# Swaps in a minibinder against a helix-turn-helix type 11 domain-containing protein

The binder covered a mostly helical face of its target, a helix-turn-helix type 11 domain-containing protein, where a strip of hydrophobic side chains ran between charged and polar edges. All structures and binding outcomes here were predicted by computer, and none was measured.

Target sequence: MSKVNLEEQDNGRQNRILLDCFRKVLDERLTKKQKFIVEFLQVNRPDNITRLAKFLSQELDCSESCVWNNLNALKRCGLVVNGENRPVRLSDVCIVVFRGDSNG

Starting binder, 74 residues: MEKDVNLSKEAKKFFYKLLFKYAKKMSRKQLLRILREVYEENGSRSFFKALVKYARGFSPKLYKKIKEVVKEIL

Here is the predicted structure of the unmutated complex.
């Protein structure tokens, strides 16, 4: 009867390792600019895409076109989505992968 | 302190699908380095068995790459 509990613990451990593996893959695939954008969106909730693009252009010291390219790349990889009534946000997948810990 | 993660069957399939989408674009050398790191940090043979199993359903080319890399690690 305890075999079921051990299997459930192994599944939970497998899931943790899967997310760790995914995090390492993304770390290899994401540029420094893309990582900055993901970190920014973890903490901030922008409400204007044009203002966000200008802000990020200044912070990353790159053109607005460069910012758009990076945002689109993050959208294509599933880390960033357009939110209902919001221009961009982290996808649920990205939140799970990068938060790791429950912060309430 | 150990943080196990509860994922629905659907969420787990989604994570594997997305992982393989990226792994398909990686070289064998890059993938080997990352997966070896995961094994060294965690030691779970069951994760690697699951990885190969899920890769089988994704594409033949990726499946072959994943199998070869995992075999070299284990």
């Amino acid at each position: 009867m305890s075999k079921v509990n051990l299997e459930e613990q192994d599944n939970g451990r497998q899931n943790r390792i899967l997310l760790d593996c995914f995090r390492k893959v993304l770390d290899e695939r994401l540029t420094k600019k893309q990582k900055f954008i993901v970190e920014f969106l973890q903490v901030n909730r922008p409400d204007n895409i044009t203002r966000l693009a200008k802000f990020l252009s200044q912070e990353l010291d790159c053109s607005e076109s460069c910012v758009w390219n990076n945002l689109n790349a993050l959208k294509r990889c599933g880390l960033v989505v357009n939110g209902e009534n919001r221009p961009v946000r982290l996808s649920d997948v990205c939140i799970v992968v990068f938060r790791g810990d429950s912060n309430g | 302190m150990e943080k196990d993660v509860n994922l629905s069957k659907e969420a787990k399939k989604f994570f594997y699908k997305l992982l393989f989408k990226y792994a398909k674009k990686m070289s064998r050398k890059q993938l080997l380095r990352i997966l070896r790191e995961v094994y060294e940090e965690n030691g779970s043979r069951s994760f690697f068995k699951a990885l190969v199993k899920y890769a089988r359903g994704f594409s033949p080319k990726l499946y072959k790459k994943i199998k070869e890399v995992v075999k070299e690690i284990l």

Each design was made from the running best, initially the starting binder, and compared with it. Only improvements were carried forward.

## Design 1

The K25->Q + S46->H variant was predicted to bind about as well as the start. On binder helix 1, Q25 turned a glancing contact with target R29 into a hydrogen bond. On helix 3, H46 kept serine's hydrogen bond to target D10 but traded the one to target Q14 for packing.

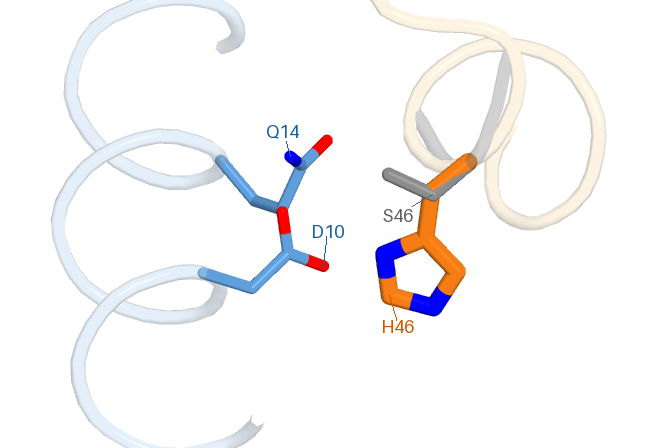
S46->H beside target D10 and Q14, with the old side chain gray, the new one orange and target residues blue. Here and below, any dashes link polar atoms that lie close in one sampled model; the text follows the consensus of the predictions, so the two can differ.

## Design 2

K3->E likely left complex formation unaffected. This binder loop residue exchanged packing against target D101 for a backbone hydrogen bond to target R16. No salt bridge formed, which may explain why reversing the charge mattered little.

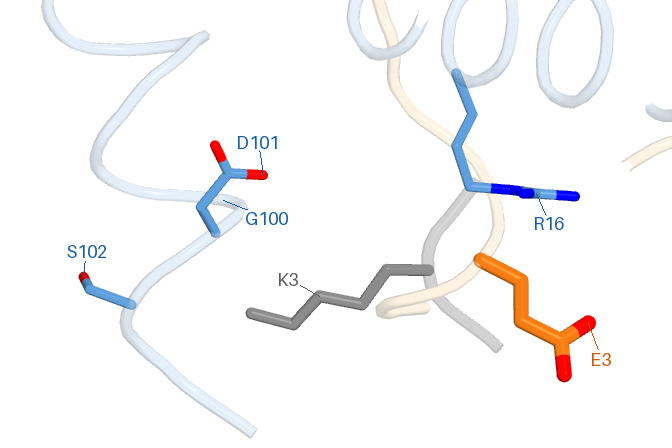
K3->E with target R16, G100, D101 and S102.

## Design 3

L7->Y + V38->Y was expected to weaken the complex greatly. Binder L7 had rested against target N15, and V38, on helix 2, against target C21 and K24. The variant could not be placed reliably on the target, so crowding by either tyrosine remained a guess.

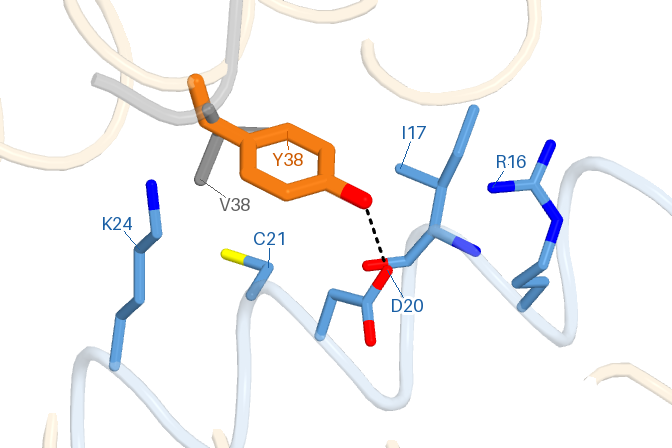
V38->Y with target R16, I17, D20, C21 and K24.

## Design 4

Following F14->A + Y22->F, predicted binding was enhanced, and this became the running best. On binder helix 1, A14 gave up a contact with target V93. Binder F22 kept tyrosine's contacts with target F22, V25, L26, R29 and C77 and added L79. A ring without a hydroxyl may suit this largely nonpolar pocket, though neither swap was tested alone.

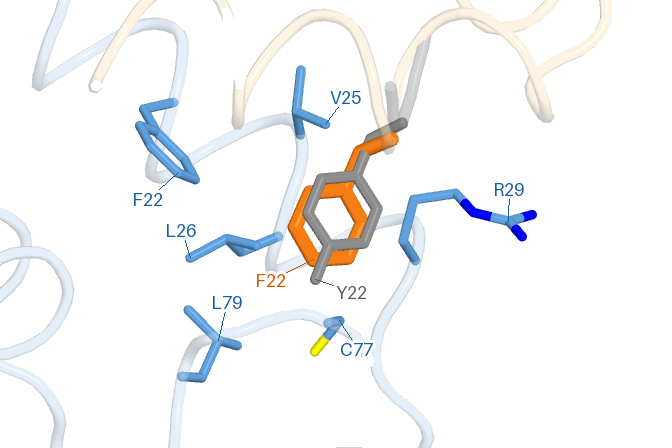
Y22->F among target F22, V25, L26, R29, C77 and L79.

## Design 5

A23->M + E37->I appeared beneficial to modelled binding, and both swaps were kept. On binder helix 1, M23 just reached target C21 and V25, while nearby binder L19 lost its contact with that cysteine. On helix 2, I37 gave up glutamate's salt bridge to target K24 but still lay against it. Extra hydrophobic cover from either swap may have outweighed the lost charge pair.

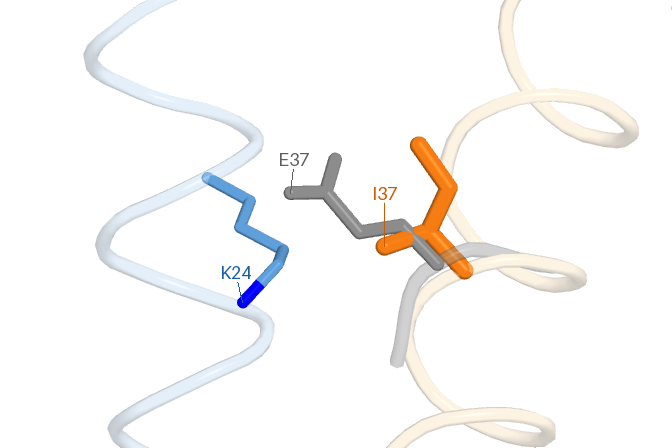
E37->I beside target K24.

## Design 6

Bearing K3->M + E41->V, the binder had essentially unchanged predicted affinity. Loop position 3 only grazed target R16 with either side chain. On binder helix 2, V41 removed both a salt bridge to target K24 and a like-charge approach to target D20, effects that may have cancelled.

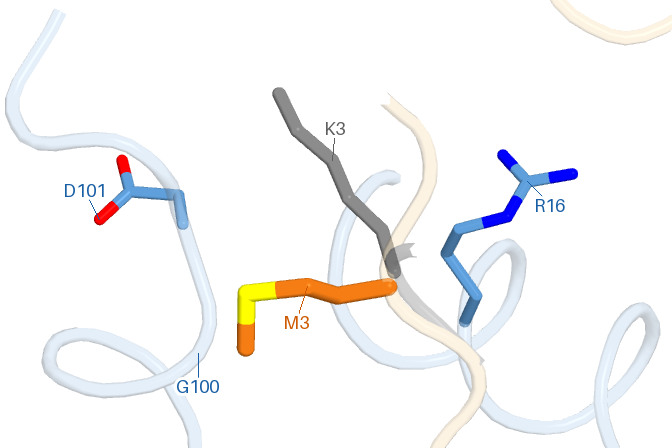
K3->M with target R16, G100 and D101.

## Design 7

For the D4->T + Q30->G variant, computed binding was about the same. In the binder's loop, T4 kept the contact with target G12 and added R13. On helix 2, G30 lost a hydrogen bond to target E28, so that bond was probably either dispensable or compensated.

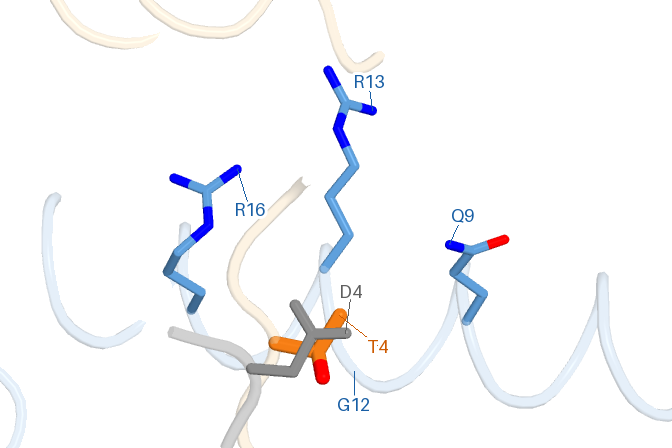
D4->T with target Q9, G12, R13 and R16.

## Design 8

V5->R + F22->V likely disfavored complex formation. Binder V5 had held the loop through backbone hydrogen bonds to target G12 and N15 and packing against R16 and L19, whereas arginine only brushed N15. In the pocket, the shorter binder V22 no longer reached target F22 or L79. Either loss could explain the decline.

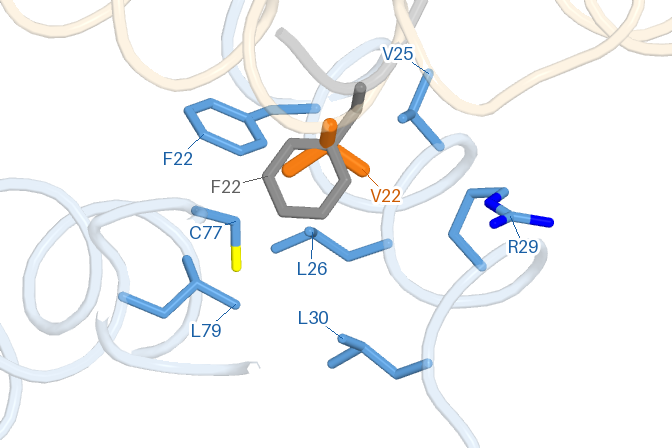
F22->V among target F22, V25, L26, R29, C77 and L79.

## Design 9

F22->Y + F47->W was expected to weaken the complex. Binder Y22 touched the same residues as phenylalanine, and W47, on helix 3, added target Q14 to its contacts with I17, L18 and C21. Elsewhere, binder V5 lost its backbone bond to target G12. A cost for burying the hydroxyl would agree with design 4, but tryptophan's bulk could also have contributed.

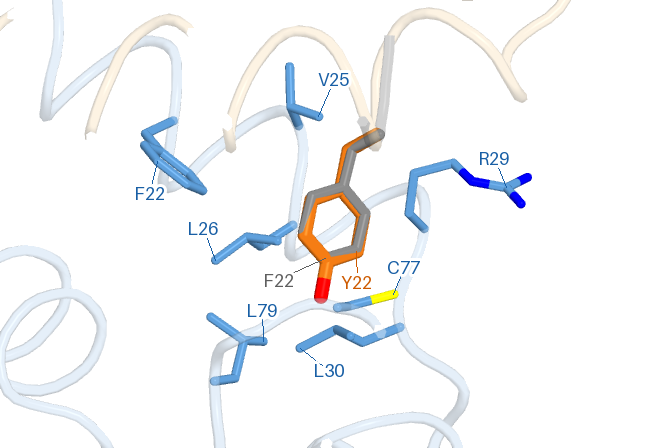
F22->Y among target F22, V25, L26, R29, C77 and L79.

## Design 10

Following Q30->H + S44->F, predicted binding was essentially unaltered. Binder H30 lost the hydrogen bond to target E28. In a binder loop, F44 spread over target D10, R13, Q14 and I17, where serine had made only faint contact. This mostly polar edge may offer an aromatic ring little reward.

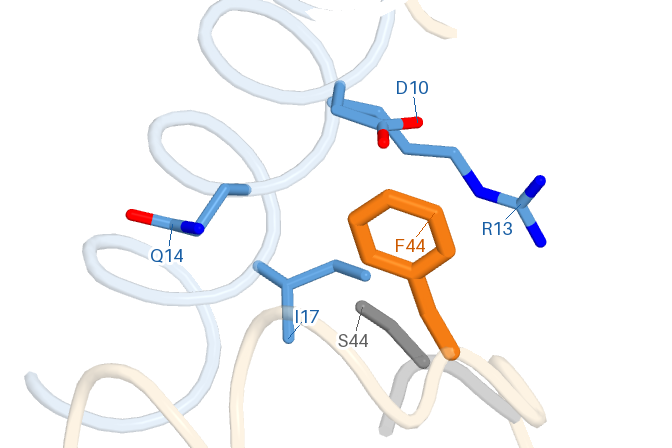
S44->F with target D10, R13, Q14 and I17.

## Design 11

M1->I + E41->N appeared inconsequential for modelled binding. Binder position 1 made no lasting contact in either form. Like valine before it, binder N41 shed both the attraction to target K24 and the repulsion from target D20, again suggesting an even trade.

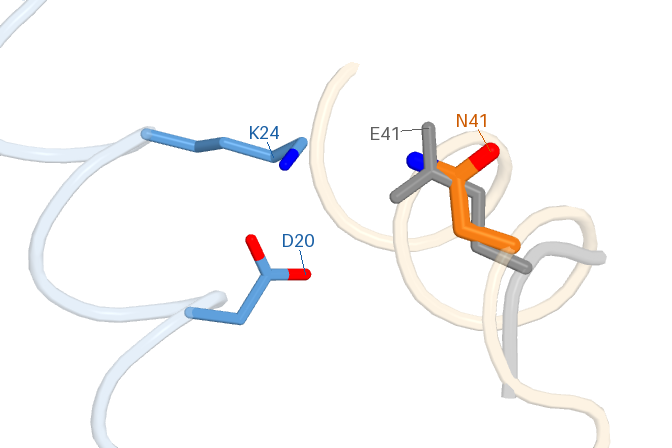
E41->N beside target D20 and K24.

## Design 12

Bearing F15->V, the binder was predicted to bind more strongly and became the running best. On helix 1, V15 kept contact with target L19, F22 and V93, released V96 and V97, and picked up L18. The gain belonged to this swap alone. A compact hydrophobic side chain may have let the helix seat more comfortably, although the contacts did not establish that.

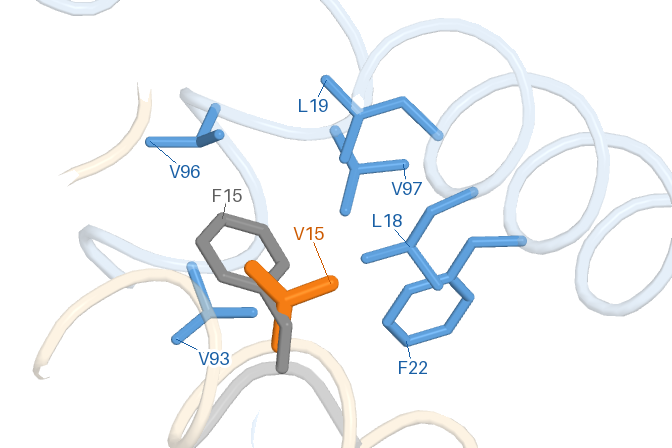
F15->V among target L18, L19, F22, V93, V96 and V97.

## Design 13

For the N6->L variant, computed binding was much the same. Asparagine in this binder loop had skimmed target N15 and S102, and leucine skimmed only N15, apparently finding little surface to bury.

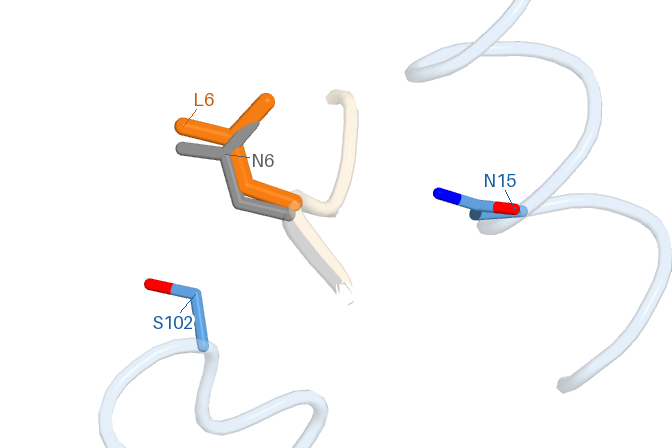
N6->L with target N15 and S102.

## Design 14

I73->V likely left complex formation unaffected. Neither side chain, on binder helix 4, held any contact with the target. Far along the chain, binder E2 gained packing with target R16 and a salt bridge to R23, but also approached the like-charged target D20.

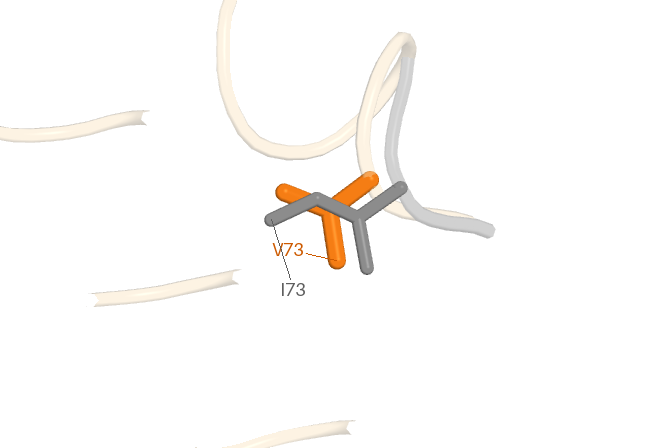
I73->V, with no target residue close enough to draw.

## Design 15

N6->D + S44->A was expected to leave the complex about as stable. Binder D6 gained a backbone hydrogen bond to target S102, while A44 only grazed target R13 and I17. Both loop positions again seemed tolerant.

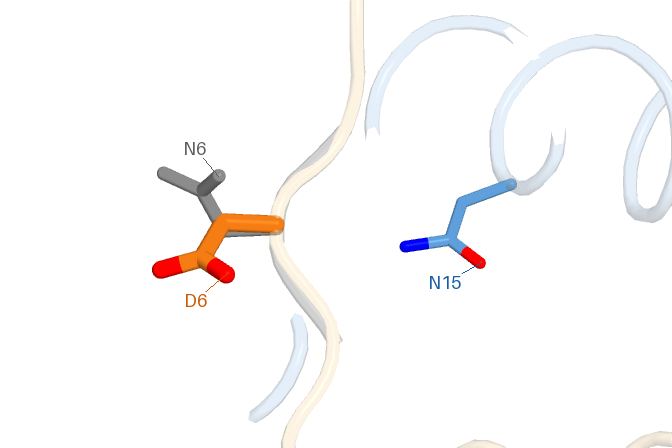
N6->D beside target N15.

## Design 16

Following L19->Y + A50->S, predicted binding was sharply reduced. On binder helix 1, Y19 added target L18 and C21 to leucine's contacts with F22 and V25. On helix 3, S50 turned a faint contact with target Q14 into a hydrogen bond. These gains did not explain the drop. A bulky, polar-tipped ring may have fitted the hydrophobic strip poorly, or serine may have destabilized its helix.

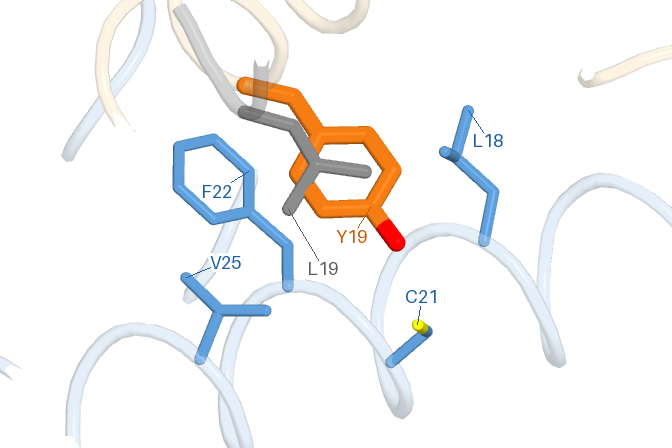
L19->Y among target L18, C21, F22 and V25.

## Design 17

V15->F + M26->D appeared highly detrimental to modelled binding. Binder F15 regained target V96 and V97, reversing the favorable swap of design 12. In the loop after helix 1, D26 replaced methionine's packing against target V25 and R29 with a salt bridge to R29. Placing a charge beside the hydrophobic strip may have added to the cost of the reversal.

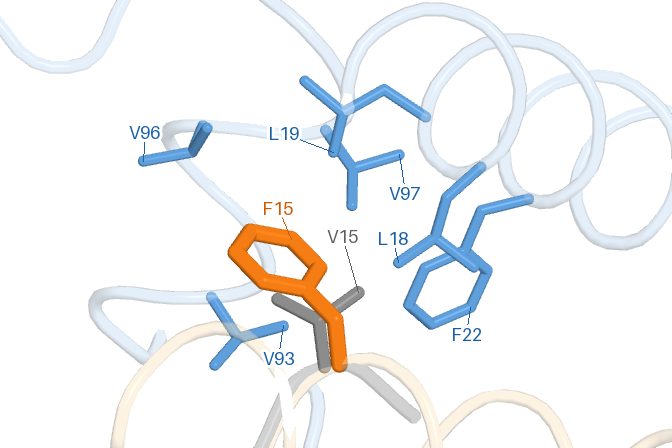
V15->F among target L18, L19, F22, V93, V96 and V97.

## The overall best and what the target wants

Design 12 was the overall best. It carried F14->A + F15->V + Y22->F + A23->M + E37->I and was predicted to bind far better than the start, with a confidently modelled interface.

Final sequence: MEKDVNLSKEAKKAVYKLLFKFMKKMSRKQLLRILRIVYEENGSRSFFKALVKYARGFSPKLYKKIKEVVKEIL

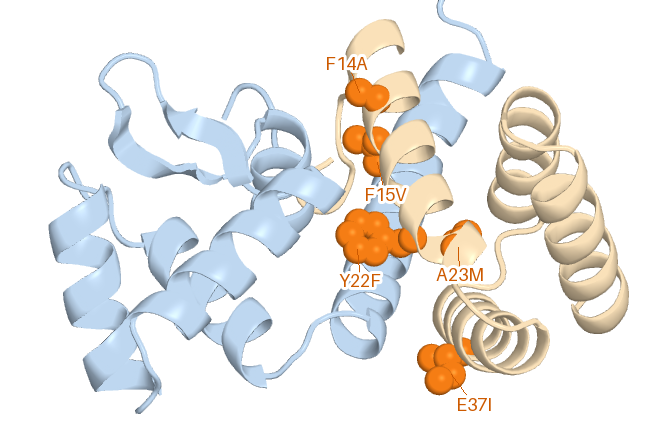
The final complex, with the target pale blue, the binder pale orange and side chains that differ from the start as orange spheres.

The predictions favored well-sized hydrophobic side chains along the strip around target L18, C21, F22, V25 and V93. The clearest preference was valine over phenylalanine at binder position 15. Paired swaps also pointed to binder phenylalanine at 22, leucine at 19, methionine at 23 and 26, isoleucine at 37, and valine at 5 and 38. Binder L18, I34 and F47 extended the packing, while binder D4 and R33 formed salt bridges with target R16 and E28, respectively.

The predictions disfavored designs with tyrosine at binder position 19 or 22, or at 7 and 38 together, with valine at 22, or with arginine at 5 or aspartate at 26. Tryptophan at 47 and serine at 50 shared that suspicion, since none of these swaps was isolated. Binder positions 3, 6, 30, 41 and 44 tolerated varied side chains, suggesting that fit along the hydrophobic strip mattered more than added contacts at its edges.